Biochemist: The target is PilT, the bacterial twitching motility protein, and the binder is a nanobody.

Target sequence: MKLLLDTHAFLWWITGSEHLSEPARAAIADGANEVYFSAASGWELAIKASLGRVVLPDALEEFMSEQLATNGFDVLPIHLRHALGVRGLPDLHRDPFDRILIAQAIAEGMSLVSGDPRITQYRADVLW

Starting nanobody: EVQLVESGGGLVQAGGSLRLSCVASGIKLIDPPMAWYRQPPGNERDWVATILGGWTFYADSVKGRFTVSRDNAKNTLYLQMNSLEPEDTATYYCWDFEYDIWGQGTLVTVSS

Here is the predicted structure of the unmutated complex.
């Protein structure tokens, strides 16, 4: 399977958090699955760090790069079709970062790993 | 309603110590990314420390003196501040990544 992590699922995986559901943990750990981290999640982290609330520490950027490499996660860039695909989503959910992840999962035929019940209202395949 | 409330600030002499607390309500603090920031008088808000699961990160200016920690059972984020300097005088805020919310802040004044 191709798995796309939402931002929280990625953070819970790398920290070993019990918030990550057992089905999600098993799917991410399964070597037969391809696990993706979206550039949109990196953008979310950078934006929240930079909007006058925080300067993004260099250590966090280096930490993120090491975790992606160590876990063998592929980076999914944002393509124009992903951005335009957001237009086709119903206005059920206001978070722009979640909306682009949903559009990416649909466009790329990926299962979105997310524990957010609001995401299950979309046509994306959601694993939790 | 999700809220963060900081406490533990006060007046302390240089070289002294304080422990700040940030209590969350309306959510459970189970390993979300959280951070401490500070705003010196008349200046912009500066990053101090981040906790991400078992990982901690610190600004260069506080490394070795400050320790961030979390007690999930008490729904509380802590900042232990040792070897305080007058330059540490600021209003200290906690921040939660998941909800992108701030507390109201707690004032720390370090006298020479």
């Amino acid at each position: 399977m191709k798995l796309l992590l939402d931002t929280h699922a990625f953070l819970w995986w790398i920290t070993g958090s019990e918030h990550l559901s057992e089905p999600a943990r098993a799917a991410i750990a399964d070597g037969a699955n391809e696990v993706y981290f979206s550039a949109a999640s990196g953008w979310e982290l950078a934006i929240k760090a930079s909007l006058g609330r925080v300067v993004l520490p260099d250590a966090l950027e280096e930490f993120m790069s090491e975790q992606l490499a160590t876990n063998g996660f592929d980076v999914l860039p944002i393509h124009l079709r992903h951005a335009l695909g957001v237009r086709g989503l119903p206005d059920l959910h206001r978070d722009p970062f979640d909306r682009i992840l949903i559009a990416q999962a649909i466009a790329e035929g990926m299962s979105l790993v997310s524990g957010d019940p609001r995401i299950t209202q979309y046509r994306a395949d959601v694993l939790w | 309603e999700v809220q963060l409330v900081e406490s533990g600030g006060g007046l302390v002499q240089a070289g002294g110590s304080l422990r700040l607390s940030c209590v969350a309500s309306g959510i459970k603090l189970i390993d979300p990314p959280m951070a401490w920031y500070r705003q010196p008088p008349g200046n912009e808000r500066d990053w101090v420390a981040t906790i991400l699961g078992g990982w901690t990160f610190y600004a260069d200016s506080v490394k070795g003196r400050f320790t961030v920690s979390r007690d999930n059972a008490k729904n509380t984020l802590y900042l232990q501040m040792n070897s305080l300097e007058p330059e540490d005088t600021a209003t200290y805020y906690c921040w939660d990544f998941e909800y992108d919310i701030w507390g109201q802040g707690t004032l720390v004044t370090v006298s020479s």

Which site are we discussing?

Structural biologist: It includes target helix residues H8, L11, W12, T15, E44, L45, K48 and F63, with target loops at S17 to H19 and G52 to P57. Every structure here, and every gain, loss or lack of change, is computed rather than measured. Numbering is sequential along each chain, with no antibody scheme, and mutations are always in the binder.

Biochemist: The first candidate has D31N in CDR1 and D100S in CDR3. Do they leave predicted binding intact?

Structural biologist: The starting design has no reliable placement on the target, so neither aspartate has known partners. No, they impair predicted binding. The candidate cannot be placed either, so contacts do not explain the cost of removing these charges.

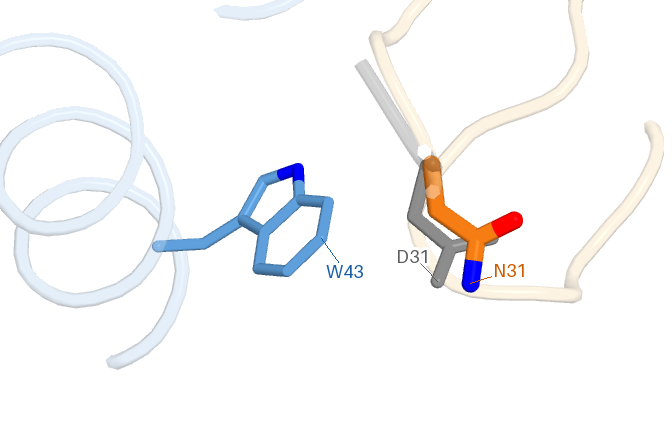
D31N near target W43, with the old binder laid onto the new pose; close-ups show old side chains in gray, new ones in orange and target residues in blue. Each close-up shows one of several predicted models, with close polar atoms joined by dashes; the text counts only contacts that most of the models share.

Biochemist: Back on the starting design, are F57I in CDR2 and E98T in CDR3 bad news for binding?

Structural biologist: Yes, the prediction is bad news. Both side chains shrink, giving up a ring and a charge, but the placement stays uncertain and offers no explanation. The start remains the running best.

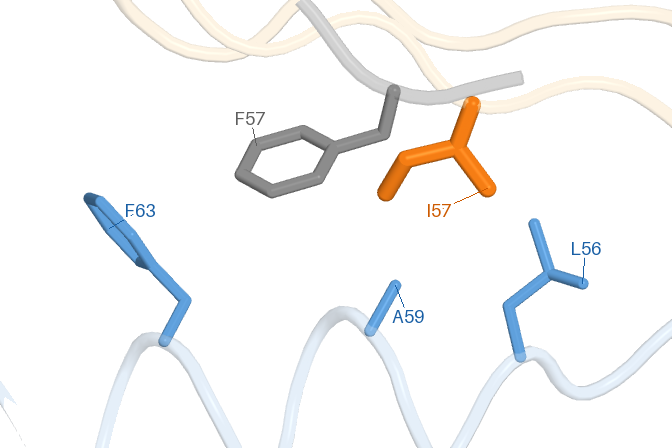
F57I with target L56, A59 and F63.

Biochemist: Does a candidate with L29Q and P33V, both in CDR1, retain, exceed or fall short of the start's binding?

Structural biologist: It is predicted to exceed it, and becomes the running best. The nanobody now has a credible position, with its Q29 against target H19 and its V33 against target L11. A polar side chain may suit the histidine and a branched hydrocarbon the leucine, but neither mutation can be credited alone.

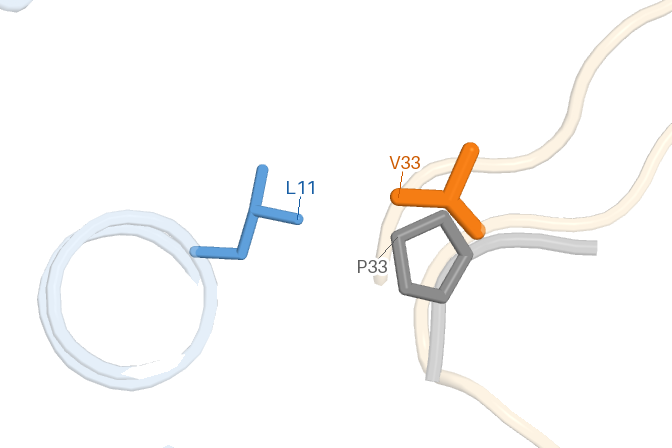
P33V with target L11.

Biochemist: Binder E98 now rests on target H8 and hydrogen-bonds to it. Does E98F impair binding?

Structural biologist: No, modelled binding is left about the same, and the running best keeps E98. The phenylalanine contacts target H8 and W12, but the hydrogen bond goes, as do contacts from binder F57, W95 and F97 to target A59, K48 and T7, respectively. The new aromatic packing may just offset those losses.

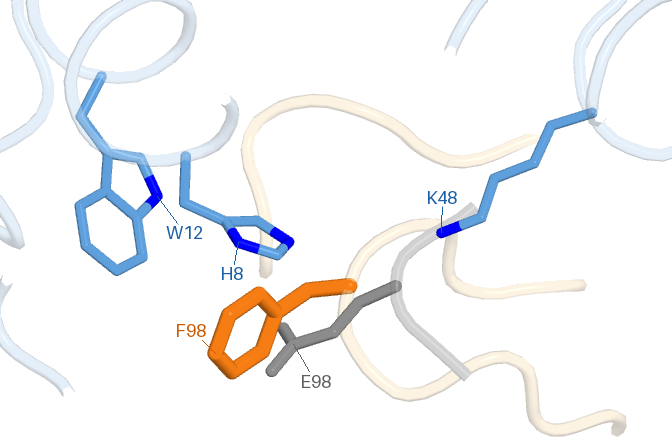
E98F with target H8, W12 and K48.

Biochemist: Binder V33 sits against target L11. Does V33F make the nanobody stick better?

Structural biologist: Yes, it improves predicted binding and is carried forward. Binder F33 keeps target L11 and reaches target L45, while binder L52 picks up target T15. The larger ring probably covers this hydrophobic patch more fully than valine.

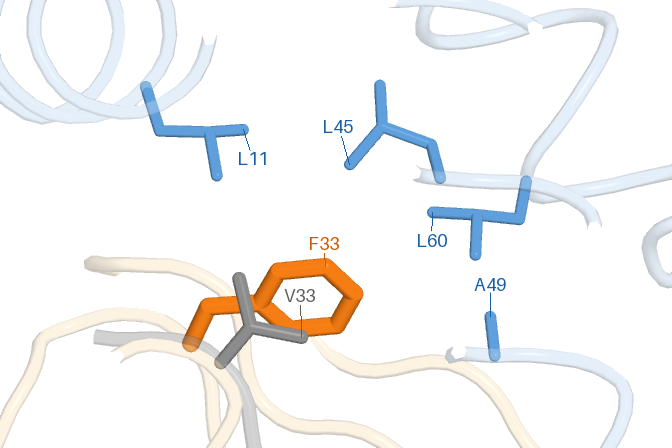
V33F with target L11, L45, A49 and L60.

Biochemist: Next come D31E, F57W, F97Y and E98F. What do the old residues touch, and does the set favour or disfavour binding?

Structural biologist: Binder D31 hydrogen-bonds to target W12, and binder F57 lies on target A59, L60 and F63. In CDR3, F97 contacts target T7, H8, L11, L45 and K48, and E98 meets target H8. The set strongly favours predicted binding and gives the new running best.

The nanobody shifts. Its E31 contacts and hydrogen-bonds to target W12 and H19, and its W57 covers target L56, P57 and F63. Its Y97 sits among target L11, L45, K48 and V54 and hydrogen-bonds to target E44, while its F98 meets target H8, L11 and W12. Binder Q29 also gains a backbone hydrogen bond to target H19. Longer reach and more aromatic surface plausibly help, but the credit belongs to the set, since E98F alone is neutral in the earlier design.

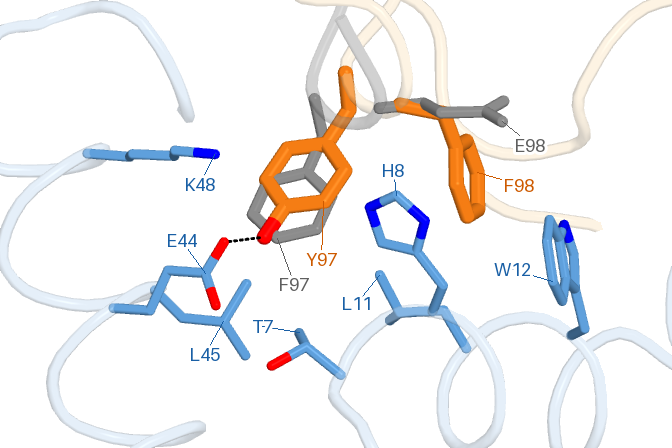
F97Y and E98F with target H8, L11, W12, E44, L45 and K48.

Biochemist: Binder G53, in CDR2, grazes target T15, and W95, in CDR3, leans on target R53 and V54. Binder W57 and F98 sit as you describe. Do G53Q, W57V, W95Y and F98H leave binding intact?

Structural biologist: No, they severely impair predicted binding, and no dependable placement remains. Shrinking three aromatic side chains may strip away packing, and glutamine may crowd the glycine's place, but the effects cannot be separated.

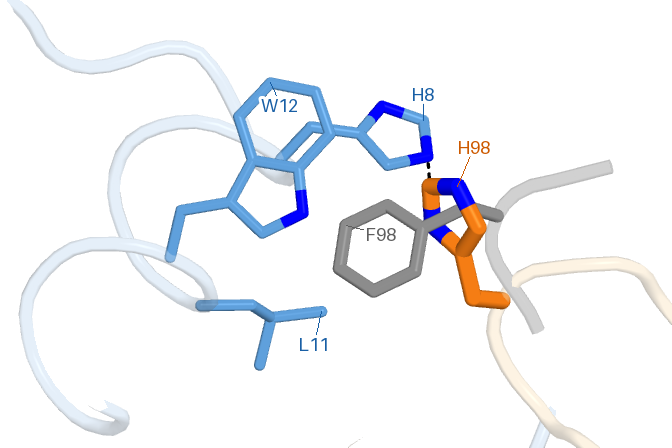
F98H with target H8, L11 and W12.

Biochemist: Binder L52, in CDR2, touches target T15 and F63, while binder Y97 and F98 share target L11. Are L52N, Y97S and F98P bad news?

Structural biologist: Yes, very bad news for computed binding. The new contacts are uncertain. Losing a leucine and two rings probably leaves hydrophobic surface uncovered, and proline may also distort CDR3.

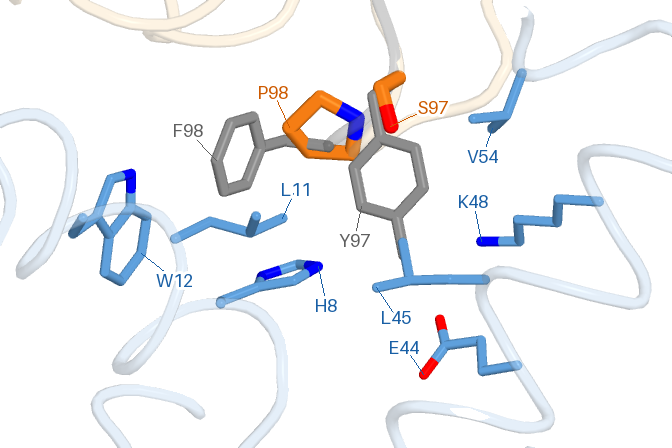
Y97S and F98P laid onto the earlier design's pose, with target H8, L11, W12, E44, L45 and V54.

Biochemist: Take F33L, W57N, W95L and F98R. Binder F33 now contacts target L11, V54 and L56, the two tryptophans line the target's G52 to P57 loop, and binder F98 covers target H8, L11 and W12. Does this candidate retain, exceed or fall short of the running best?

Structural biologist: Its predicted binding falls far short, with no trustworthy arrangement of the complex. The likely cost is four aromatic rings lost together, two of them to polar or charged side chains.

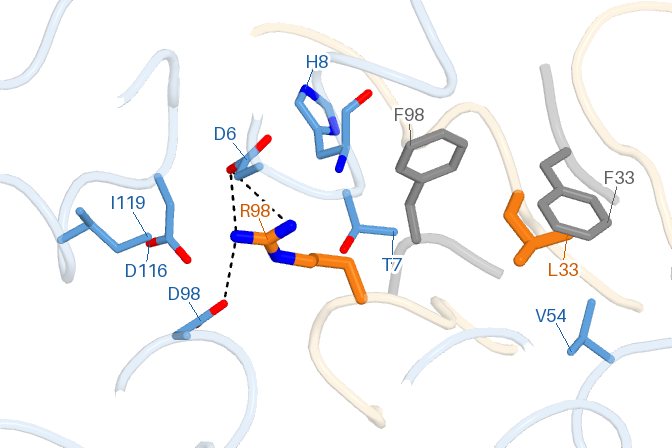
F98R and F33L with target D6, T7, H8, V54, D98, D116 and I119.

Biochemist: Binder Q29 has its backbone bond to target H19, binder E31 bonds to target W12 and H19, and binder F98 is as before. Do Q29L, E31D and F98Y impair binding?

Structural biologist: Yes, modelled binding is impaired. Binder L29 keeps the backbone bond and touches target E18 and H19, but binder D31 keeps only the bond to target W12. Binder Y98 holds target H8 and W12 without target L11. Binder Y97 gains target H8, and binder D100 stops resting on target R53. The shorter acid or the added hydroxyl may fit less well, though the leucine could also contribute.

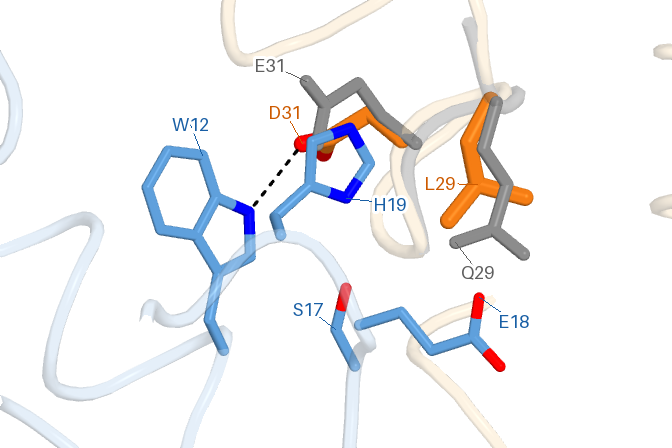
Q29L and E31D with target W12, S17, E18 and H19.

Biochemist: Binder T50, in CDR2, hydrogen-bonds to the backbone of target V55, and binder Y97 lies among target L11, L45, K48 and V54, bonded to target E44. Do T50R and Y97R make the nanobody stick better?

Structural biologist: No, they make predicted binding much worse, and the nanobody has no settled position. Target E44 might seem to invite arginine, but the surroundings are largely hydrophobic and include the positive target K48. An arginine at binder position 50 may also be too bulky.

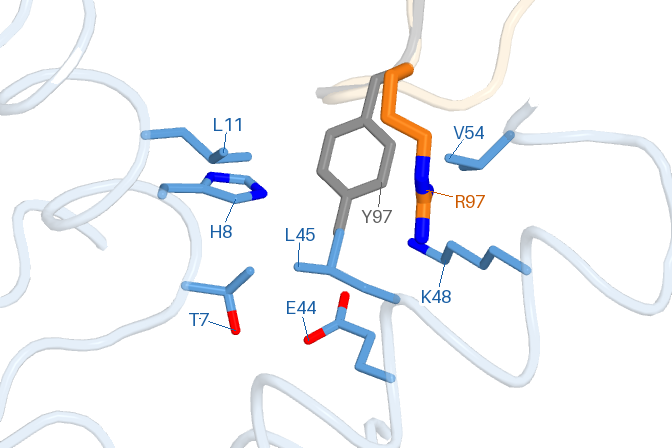
Y97R laid onto the earlier design's pose, with target L11, E44, L45, K48 and V54.

Biochemist: Binder D100 forms a salt bridge with target R53, and binder Q29, T50 and Y97 still bond to target H19, V55 and E44, respectively. Do Q29Y, T50K, Y97K and D100E favour or disfavour binding?

Structural biologist: They heavily disfavour it in the prediction, leaving no contacts to trust. Positive charges at binder positions 50 and 97 are again suspects, although neither is tested alone.

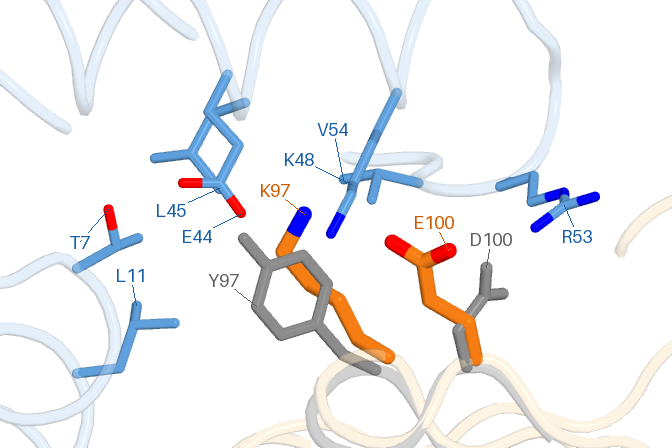
Y97K and D100E laid onto the earlier design's pose, with target L11, E44, L45, K48, R53 and V54.

Biochemist: Binder Q29 holds target H19 through a backbone hydrogen bond. Does Q29L alone leave binding intact?

Structural biologist: No, it greatly impairs predicted binding. Binder L29 makes no consistent contact, and its neighbours rearrange. Binder E31 loses its bond to target W12 and its packing against target H19, touching target T15 and S17 instead. Binder P32 leaves target W12, and binder I30 meets target E18. Glutamine may help seat CDR1, but context matters: alongside E31D and F98Y, leucine keeps the backbone bond and the loss is smaller.

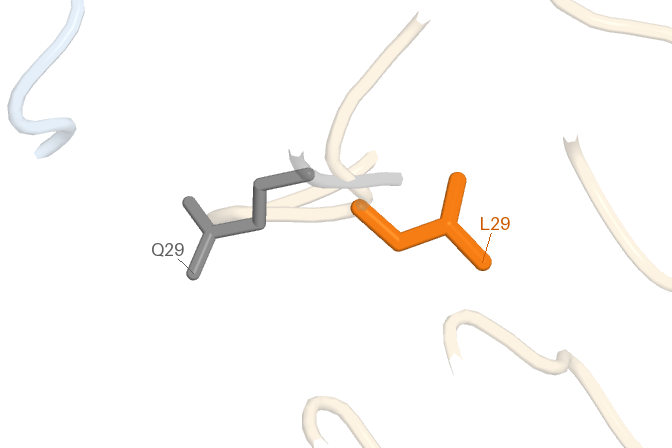
Q29L with the old binder laid onto the new pose and no target residue close enough to draw.

Biochemist: Now E31Q, T50S and Y99R. Binder E31 bonds to target W12 and H19, binder T50 bonds to the target V55 backbone, and Y99 in CDR3 has no regular partner. Is this bad news for binding?

Structural biologist: No, the prediction is good news, and all three join the running best. Binder Q31 bonds to target W12 and rests on target H19, binder S50 only brushes target V55, and binder R99 has no regular partner either. Binder I27, Q29 and L52 gain target H19, E18 and L11, respectively. Binder F33 loses target L11, binder Y97 loses target K48, and binder Y37 loses a bond to the target G52 backbone. The interface may settle more comfortably, but these mixed changes do not clearly explain the gain.

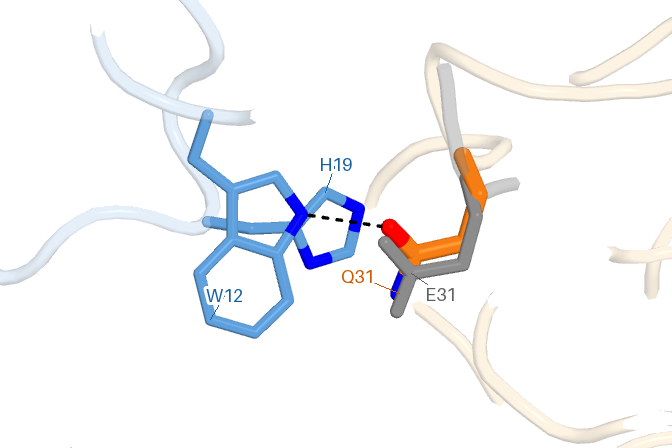
E31Q with target W12 and H19.

Biochemist: Binder P32, in CDR1, nestles against target W12, T15 and S17. Does P32L retain, exceed or fall short of the running best's binding?

Structural biologist: It is predicted to fall far short, and the complex loses its defined arrangement. Proline probably supplies both a compact fit and a backbone restraint that leucine cannot.

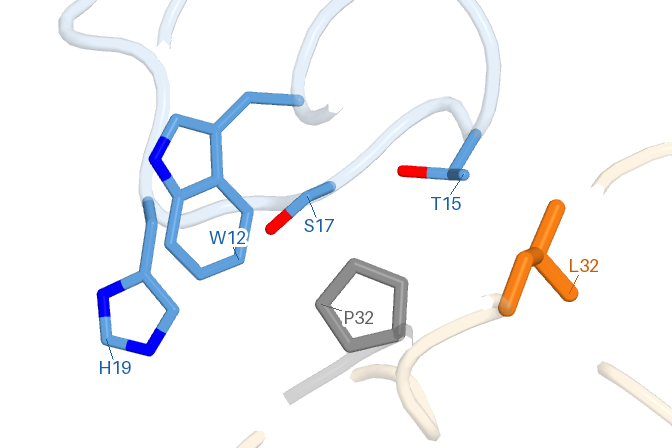
P32L with target W12, T15, S17 and H19.

Biochemist: Binder F33 lies on target V54 and L56, and binder D100 pairs with target R53. Do F33V and D100E impair binding?

Structural biologist: Yes, computed binding is badly impaired. Binder V33 only skims target L11 and V54, although binder E100 forms salt bridges with target K48 and R53. Binder L52 trades target L11 and F63 for target I14, binder I27 leaves target H19, and binder Y37 and W95 gain bonds to the target backbone. The added polar contacts apparently cannot replace the lost packing. That fits the earlier V33F result, though D100E may share the blame.

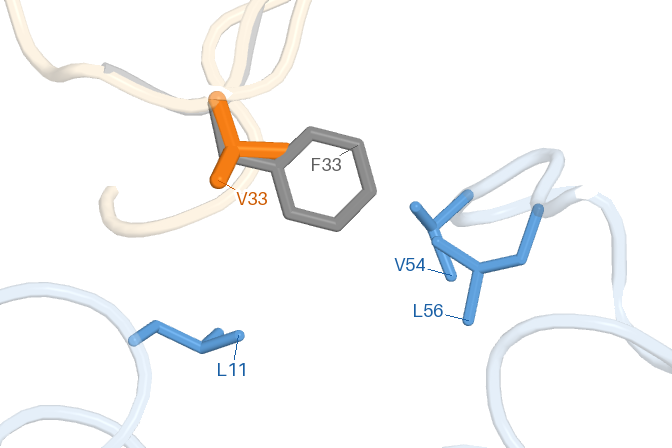
F33V with target L11, V54 and L56.

Biochemist: With binder P32 against target W12, T15 and S17, and binder G53 just reaching target T15, do P32E and G53P make the nanobody stick better?

Structural biologist: No, they make expected binding much worse, with no reliable placement. Removing a proline from CDR1 and putting one in place of a flexible glycine in CDR2 could reshape both loops.

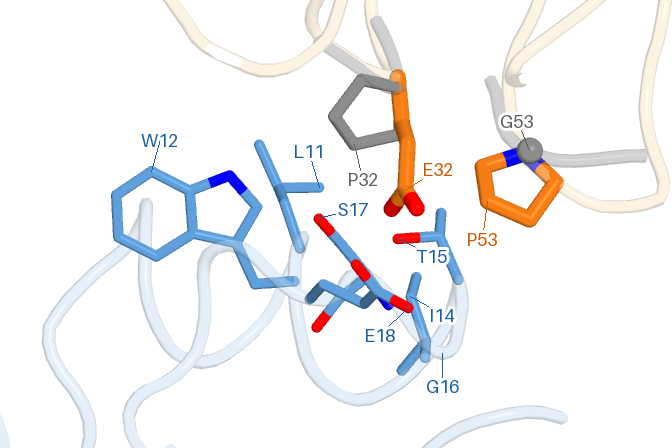
P32E and G53P laid onto the earlier design's pose, with target L11, W12, I14, T15 and S17.

Biochemist: Binder Q31 meets target W12 and H19, and binder F33 meets target V54 and L56. Binder W57 now lies along target V55, L56 and P57, hydrogen-bonded to that valine's backbone. Do Q31T, F33A and W57V favour or disfavour binding?

Structural biologist: They sharply disfavour predicted binding, and new contacts cannot be assigned. All three side chains shorten, probably removing much of the hold on the target's loops.

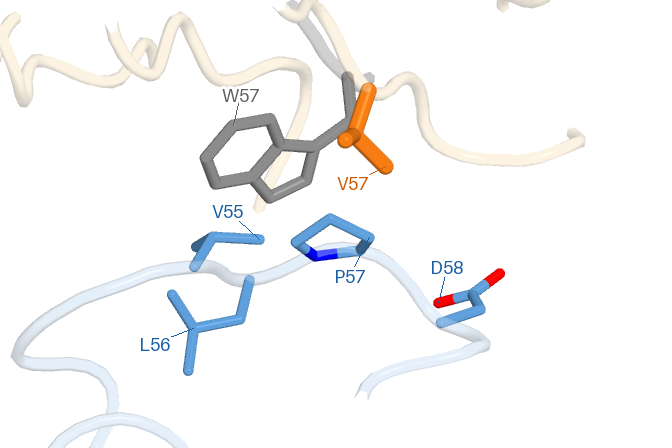
W57V with target V55, L56, P57 and D58.

Biochemist: Binder L52 touches target L11, T15 and F63. Does L52A leave binding intact?

Structural biologist: No, it severely impairs modelled binding, and the nanobody's position becomes uncertain. Alanine is probably too short to span those residues and leaves a gap in the hydrophobic interface.

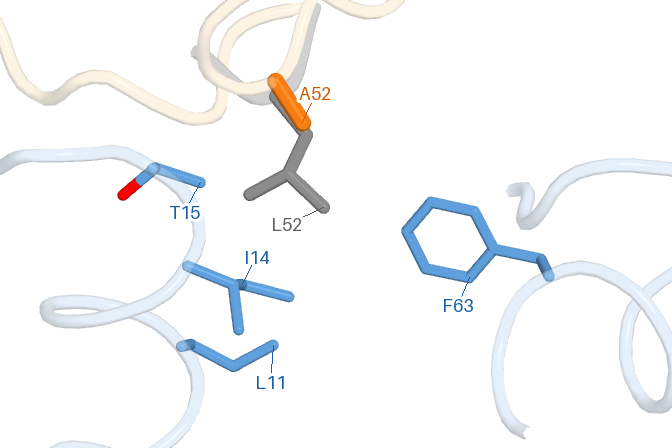
L52A with target L11, I14, T15 and F63.

Biochemist: Which design is best overall?

Structural biologist: The candidate that adds E31Q, T50S and Y99R. Relative to the start, it carries L29Q, D31Q, P33F, T50S, F57W, F97Y, E98F and Y99R. Its predicted binding is far better, and its interface is modelled with confidence.

Final sequence: EVQLVESGGGLVQAGGSLRLSCVASGIKQIQPFMAWYRQPPGNERDWVASILGGWTWYADSVKGRFTVSRDNAKNTLYLQMNSLEPEDTATYYCWDYFRDIWGQGTLVTVSS

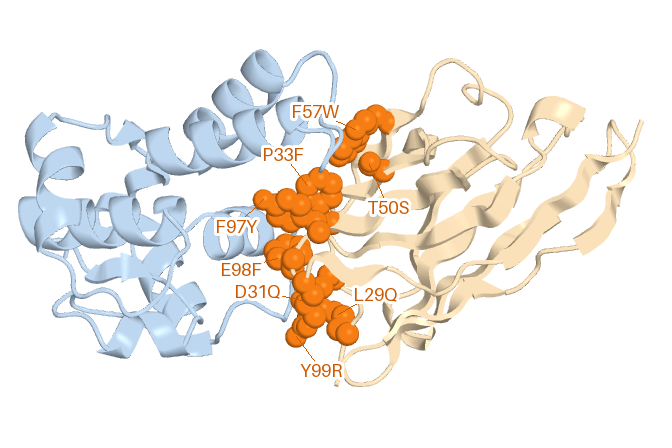
The whole final complex, with the target pale blue, the binder pale orange and side chains that differ from the start as orange spheres.

Biochemist: So what does this target want from a binder?

Structural biologist: The predictions favour broad hydrophobic and aromatic coverage. Single mutations support binder F33, which ends up on target V54 and L56, and binder L52, on target L11, T15 and F63. Grouped mutations suggest keeping binder W57 along target V55 to P57, binder W95 on target R53 and V54, binder Y97 on target L11, L45 and V54, and binder F98 on target H8, L11 and W12. Binder W47 on target V55 and binder W55 on target I14, F63 and Q67 complete the surface, though neither is varied.

Around that core, they favour binder P32 and polar side chains at binder positions 29 and 31, facing target W12 and the S17 to H19 loop, with binder D100 pairing with target R53. They argue against shrinking the core side chains, putting leucine at binder position 29 or 32, and placing positive charges at 50 and 97 together. An extra salt bridge is no guarantee of better predicted binding when packing is lost with it.